The target is a manganese transport regulator from Oscillospiraceae: MGGGEKFFTFNGSEYRGEYGLTASQEDYLEMICRNCPQSGSVRLGVLARKINVSESSASKMVHKLSETGLVTFEKYGTIYLTKRGRGIGEYLIFRHDVIESLLCRMNSSESELRQTELIEHFLDRRTVENISRFLEIHR

The starting antibody Fv, with its heavy chain (HC) and light chain (LC) each numbered sequentially: VH: QVQLQETGGGLVQPGASMKLSCKASGFSILRSIIYWVRQRPGQGLEWVAWIKPNDDTADYNDKVKGRATITRDTSSNTAYLQMSSLTSEDTAVYYCARGTFFLRYWGQGTTVTVSS VL: DIVLTQTPLTLPVSPGQRATISCRASQSLEDDDEELLQWYQQKPGQPPKLLVYWVDNLASGVPARFSGSGSGTDFTLTIHPVEPEDFATYFCQQMTKYPLTFGGGTKLEIK

All structures and binding effects here are a model's predictions, presumably reasonable but not measured.

What does HC Ile33Leu + HC Thr100Phe + LC Tyr98Arg do to the starting template? Ile33 rests against target Arg34 and Pro37, Thr100 hydrogen-bonds to target Glu90, and Tyr98 lies against target Gln38.

Result: The design underperforms in silico. Leu33 keeps only Pro37, Arg98 hardly reaches Gln38, and Phe100 meets target Arg34 and Ile93. The ring cannot replace threonine's hydrogen bond, which may be part of the cost.

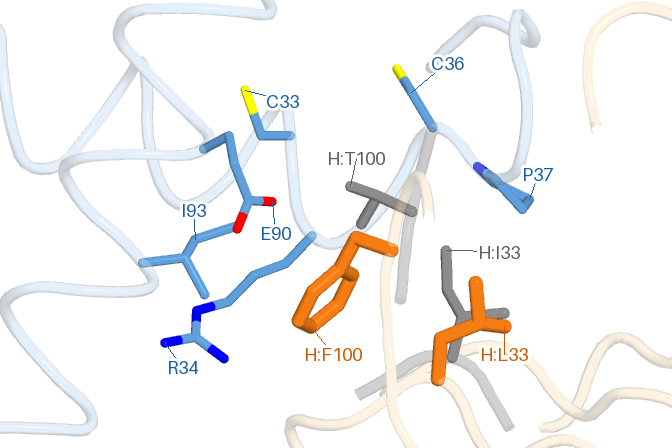
HC Thr100Phe and Ile33Leu near target Arg34, Pro37, Glu90 and Ile93, with old side chains gray, new ones orange and target residues blue. Only one of the repeated predictions is pictured each time, with dashes for its possible hydrogen bonds; the discussion ignores those that don't recur across predictions.

How does HC Arg31Trp + HC Tyr35Trp + LC Tyr98His fare? Arg31 forms salt bridges with target Glu30 and Glu117 but sits near the like-charged target Arg34. Tyr35 grazes target Pro37 and Gln38, and Tyr98 contacts Gln38.

Result: By the model, it is less likely to bind. Trp31 lies against target Met31 and Leu113, Trp35 meets Pro37, and His98 hydrogen-bonds to Gln38. These gains may not repay the loss of the salt bridges and of hydrogen bonds to target Glu90 and Asp97.

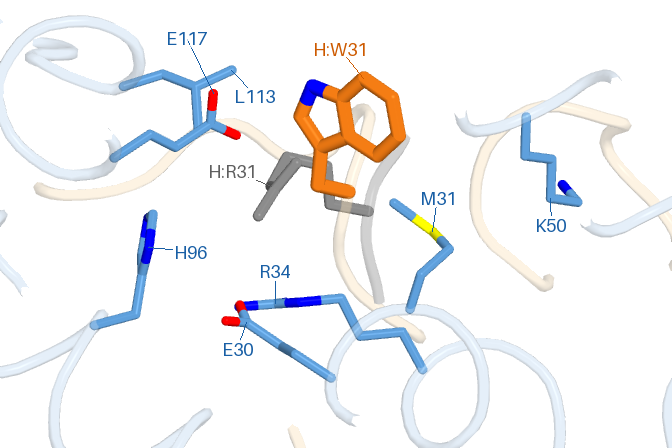
HC Arg31Trp among target Glu30, Met31, Arg34, Leu113 and Glu117.

What about HC Phe101Trp + LC Leu100Ile? Phe101, in HC CDR3, nestles among target Cys33, Leu81, Arg86 and Glu90. Leu100 touches target Gln38 and hydrogen-bonds to it through the backbone.

Result: The pair is predicted to boost binding and becomes the template. Trp101 trades Glu90 for target Pro37, and its larger ring plausibly fills this partly hydrophobic site better. Ile100 lets go of Gln38, which now hydrogen-bonds to HC Tyr35 and Trp50. Neither change is tested alone.

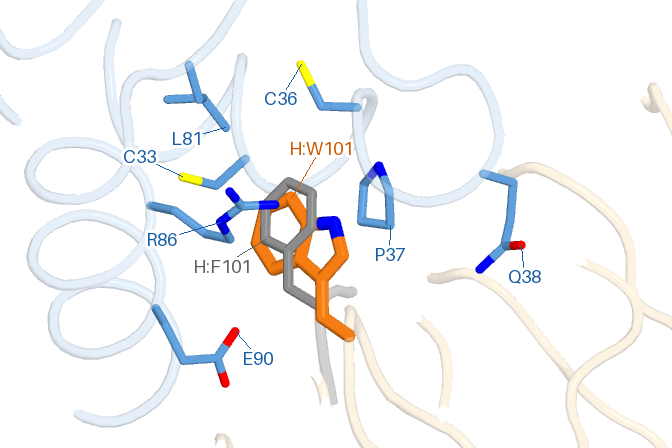
HC Phe101Trp beside target Cys33, Pro37, Leu81 and Arg86.

Does HC Leu30Ala matter? This CDR1 leucine has no lasting contact with the target.

Result: Predicted binding is about the same, and the template stays. Alanine makes no lasting contact either, which likely explains the tolerance, although HC Trp50 loses its hydrogen bond to target Gln38.

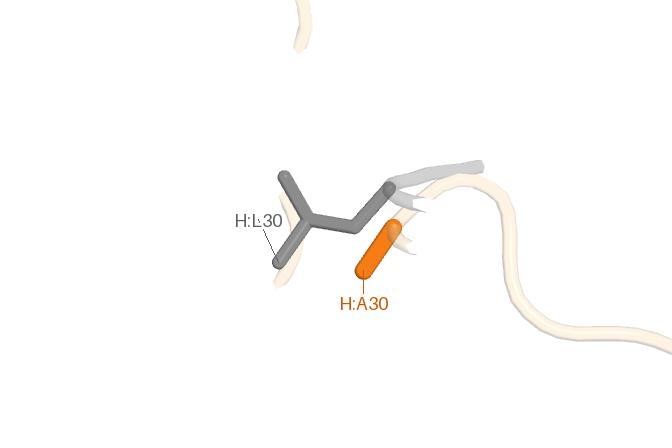
HC Leu30Ala, with no target residue near enough to draw.

What follows from HC Arg31Tyr + HC Asn54Asp + LC Leu36Phe? Arg31 pairs with target Glu30 and Glu117, close to target Arg34. Asn54 brushes target Asn35, Val46 and Lys50, and Leu36 just reaches target Arg86.

Result: This design outperforms the template in silico and replaces it. Tyr31 lies against target Met31, with a backbone hydrogen bond to Arg34, while Asp54 contacts Val46 and Phe36 settles against Arg86. Less charge repulsion and closer packing may together outweigh the lost salt bridges.

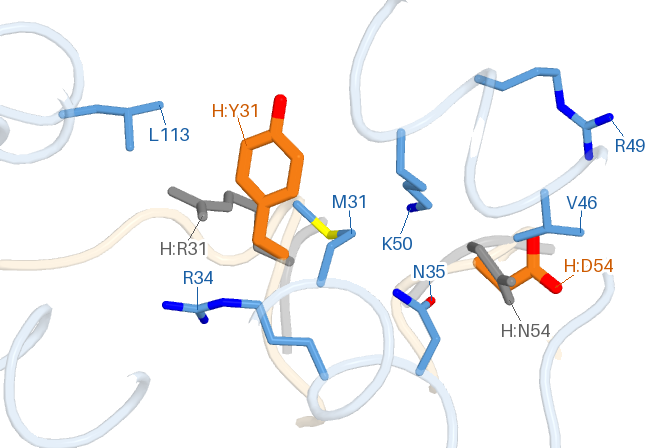
HC Arg31Tyr and Asn54Asp near target Met31, Arg34, Val46 and Lys50.

How does HC Tyr31Trp compare? The tyrosine touches target Met31, and its backbone bonds to target Arg34.

Result: The change is predicted to diminish binding. Trp31 contacts Met31 and target Lys50 but loses the backbone hydrogen bond. Tryptophan kept that bond in an earlier design, so the loss is not inevitable, but its bulk may fit less comfortably here.

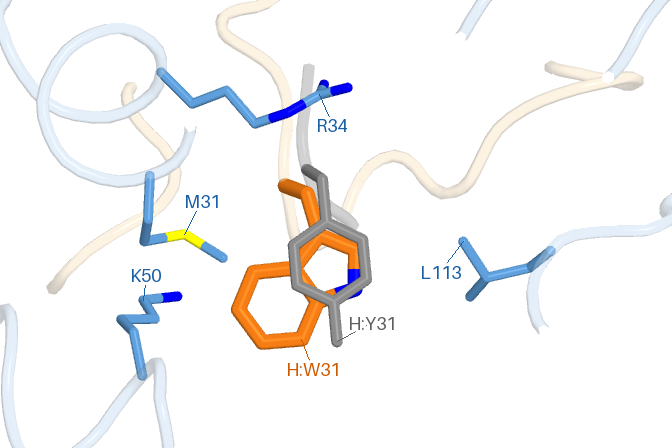
HC Tyr31Trp with target Met31, Arg34, Lys50 and Leu113.

What is the effect of HC Arg98Asp + LC Ser60Ala? Arg98 makes a salt bridge with target Asp97, though it is near target Arg34. Ser60 rests on target Phe94 and hydrogen-bonds to target Glu129.

Result: The model finds binding far less likely and cannot place the antibody reliably. Aspartate would probably repel Asp97, and alanine lacks serine's hydrogen-bonding hydroxyl. Either could be responsible.

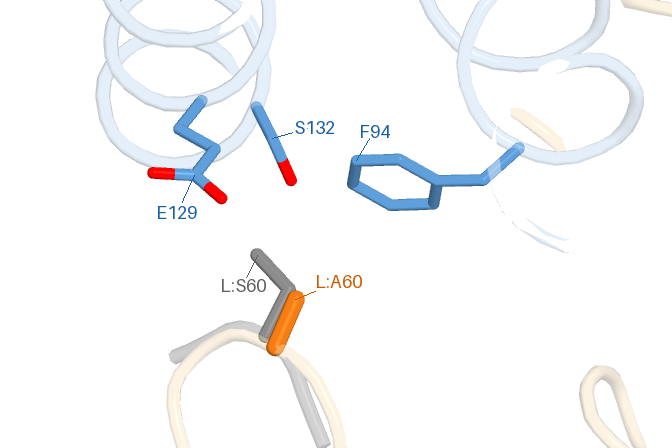
LC Ser60Ala near target Phe94, Glu129 and Ser132.

Where does HC Tyr35Leu + HC Lys52Thr + HC Trp101Leu lead? Tyr35 hydrogen-bonds to target Gln38, and Lys52 skims target Asn35, Gln38 and Ser39. Trp101 sits among target Cys33, Cys36, Pro37, Leu81 and Arg86.

Result: The design underperforms badly in silico, with no dependable binding arrangement. Leucine cannot supply Tyr35's hydrogen bond and probably underfills the tryptophan's site, though the individual costs are unknown.

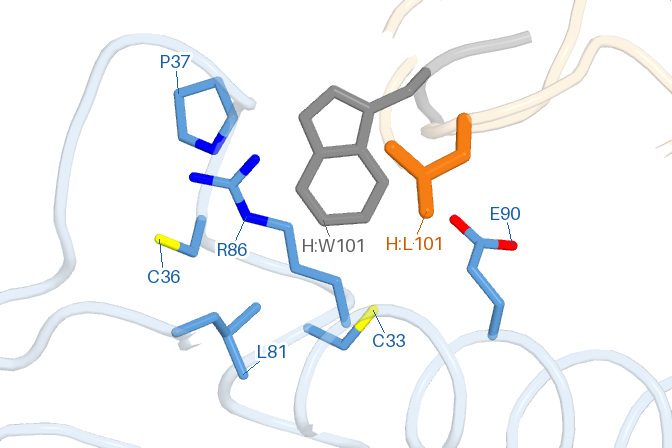
HC Trp101Leu amid target Cys33, Cys36, Pro37, Leu81 and Arg86.

What does LC Thr96Ser do? In the template, this CDR3 threonine has no stable hold on the target.

Result: Removing its methyl group is predicted to boost binding, giving a new template. Ser96 makes no stable contact either. HC Lys52 gains hydrogen bonds to the target backbone at Asn35 and Pro37, while LC Tyr98 releases target Gln38. The effect seems indirect, and the contacts do not clearly explain it.

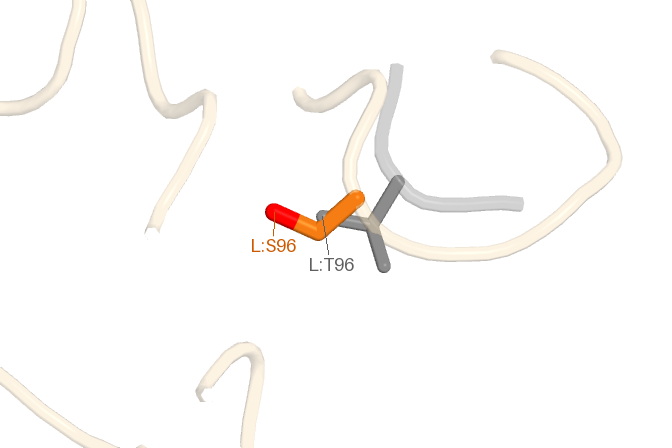
LC Thr96Ser, with no target residue within drawing range.

How about HC Tyr105Asn + LC Asp33Arg + LC Ser60Gly? Tyr105 leans on target Asp97 and hydrogen-bonds to it. Asp33's backbone bonds to target Lys83. Ser60 touches target Phe94 and hydrogen-bonds to target Glu129 and Ser132.

Result: Predicted binding falls sharply. None of the new residues holds on to the target. Asparagine and glycine may be too short, and arginine brings positive charge toward target Lys83 and Arg86.

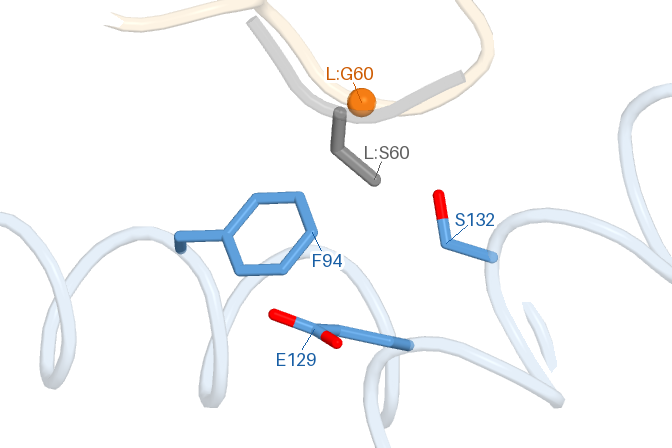
LC Ser60Gly beside target Phe94, Glu129 and Ser132.

What happens with LC Ser60His alone? The serine sits on target Phe94, bonded to target Glu129 and Ser132.

Result: This design is much less likely to bind, by the model. His60 presses against all of them and keeps the Ser132 hydrogen bond, but loses the one to Glu129. With the alanine and glycine designs, this suggests a site suited to a small side chain bearing a hydroxyl.

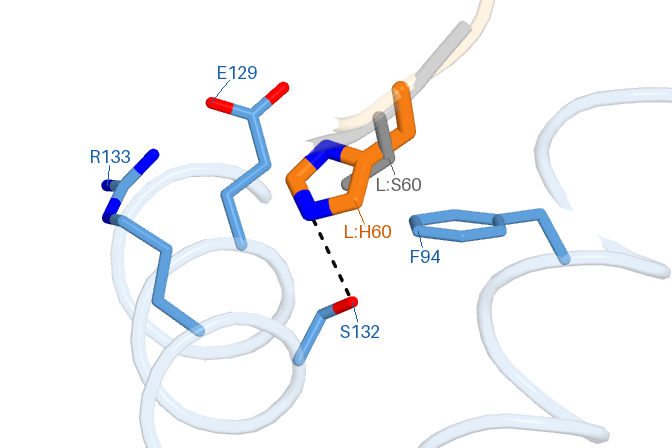
LC Ser60His near target Phe94, Glu129, Ser132 and Arg133.

How does HC Tyr35Asp + HC Tyr105His perform? These tyrosines hydrogen-bond to target Gln38 and Asp97, respectively, and Tyr105 also lies against its partner.

Result: It greatly underperforms in silico, and its placement on the target is uncertain. Both replacements are polar but shorter, so they may fail to span the same gaps.

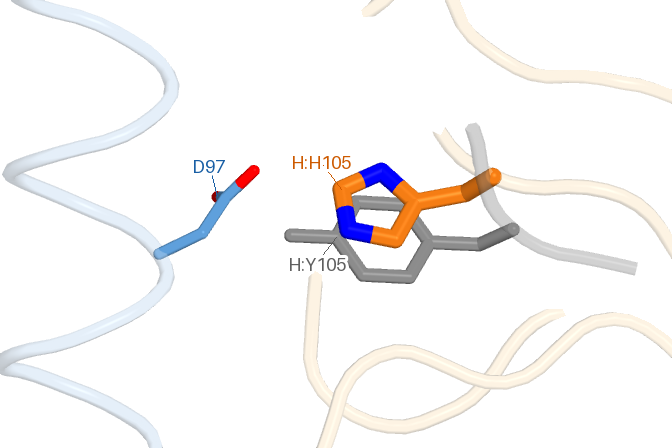
HC Tyr105His with target Asp97.

What comes of HC Tyr35Asn + LC Ile100Gly? Tyr35 hydrogen-bonds to target Gln38, which Ile100 only grazes.

Result: The pair is predicted to diminish binding steeply. Asn35 makes no lasting contact, Gly100 remains marginal, and HC Trp50 shifts from Gln38 to target Pro37. Tyrosine's reach probably matters, though glycine may also loosen LC CDR3.

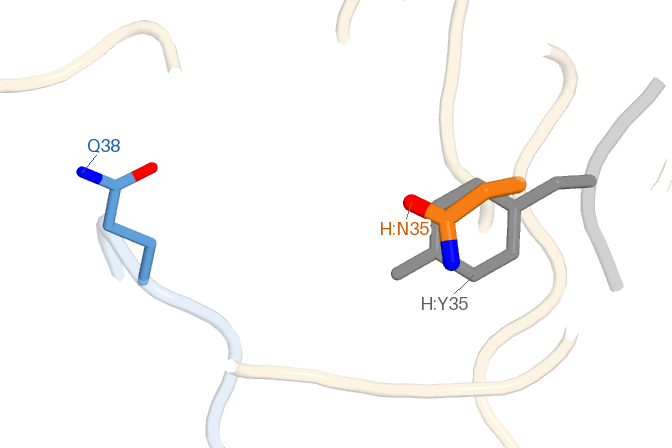
HC Tyr35Asn with target Gln38.

What does the model make of HC Arg104Tyr + HC Tyr105His? Arg104 lies against target Phe94, and Tyr105 contacts and hydrogen-bonds to target Asp97.

Result: It judges binding far less likely and finds no trustworthy pose. The design may lose its grip on the target helix carrying both residues, but neither change is isolated.

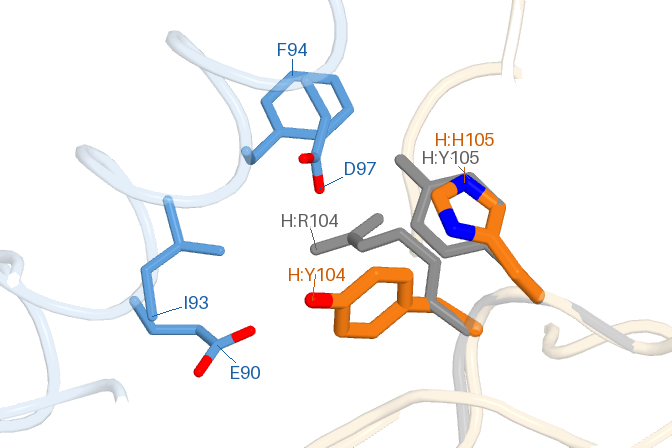
HC Arg104Tyr + Tyr105His overlaid on the template's pose, near target Glu90, Ile93, Phe94 and Asp97.

The best design carries HC Arg31Tyr + Asn54Asp + Phe101Trp and LC Leu36Phe + Thr96Ser + Leu100Ile. It far outperforms the start in silico, with a confidently modelled interface.

Its sequence: VH: QVQLQETGGGLVQPGASMKLSCKASGFSILYSIIYWVRQRPGQGLEWVAWIKPDDDTADYNDKVKGRATITRDTSSNTAYLQMSSLTSEDTAVYYCARGTWFLRYWGQGTTVTVSS VL: DIVLTQTPLTLPVSPGQRATISCRASQSLEDDDEEFLQWYQQKPGQPPKLLVYWVDNLASGVPARFSGSGSGTDFTLTIHPVEPEDFATYFCQQMSKYPITFGGGTKLEIK

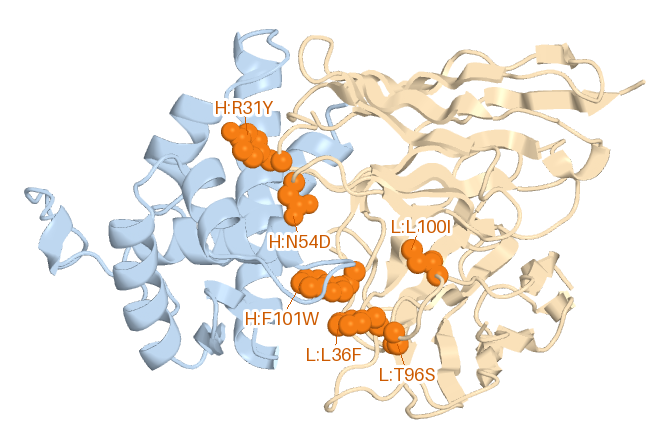
The final complex, target pale blue and binder pale orange, with side chains that differ from the start as orange spheres.

The predictions favor a large aromatic at HC 101, against target Cys33, Pro37 and Leu81, and tyrosine over tryptophan at HC 31, beside target Met31. They favor tyrosines at HC 35 and 105 to reach target Gln38 and Asp97, arginine at HC 98 to pair with Asp97, and threonine at HC 100 for target Glu90. Around target Arg86, the preferred design places acidic LC Glu34 and aromatic LC Phe36 and Trp54. Serine suits both LC 60, facing target Phe94 and Glu129, and LC 96.

The predictions argue against bulk at LC 60, shorter replacements for the hydrogen-bonding tyrosines, and charge reversals at HC 98 or LC 33. Of these warnings, only the first rests on a change tested alone.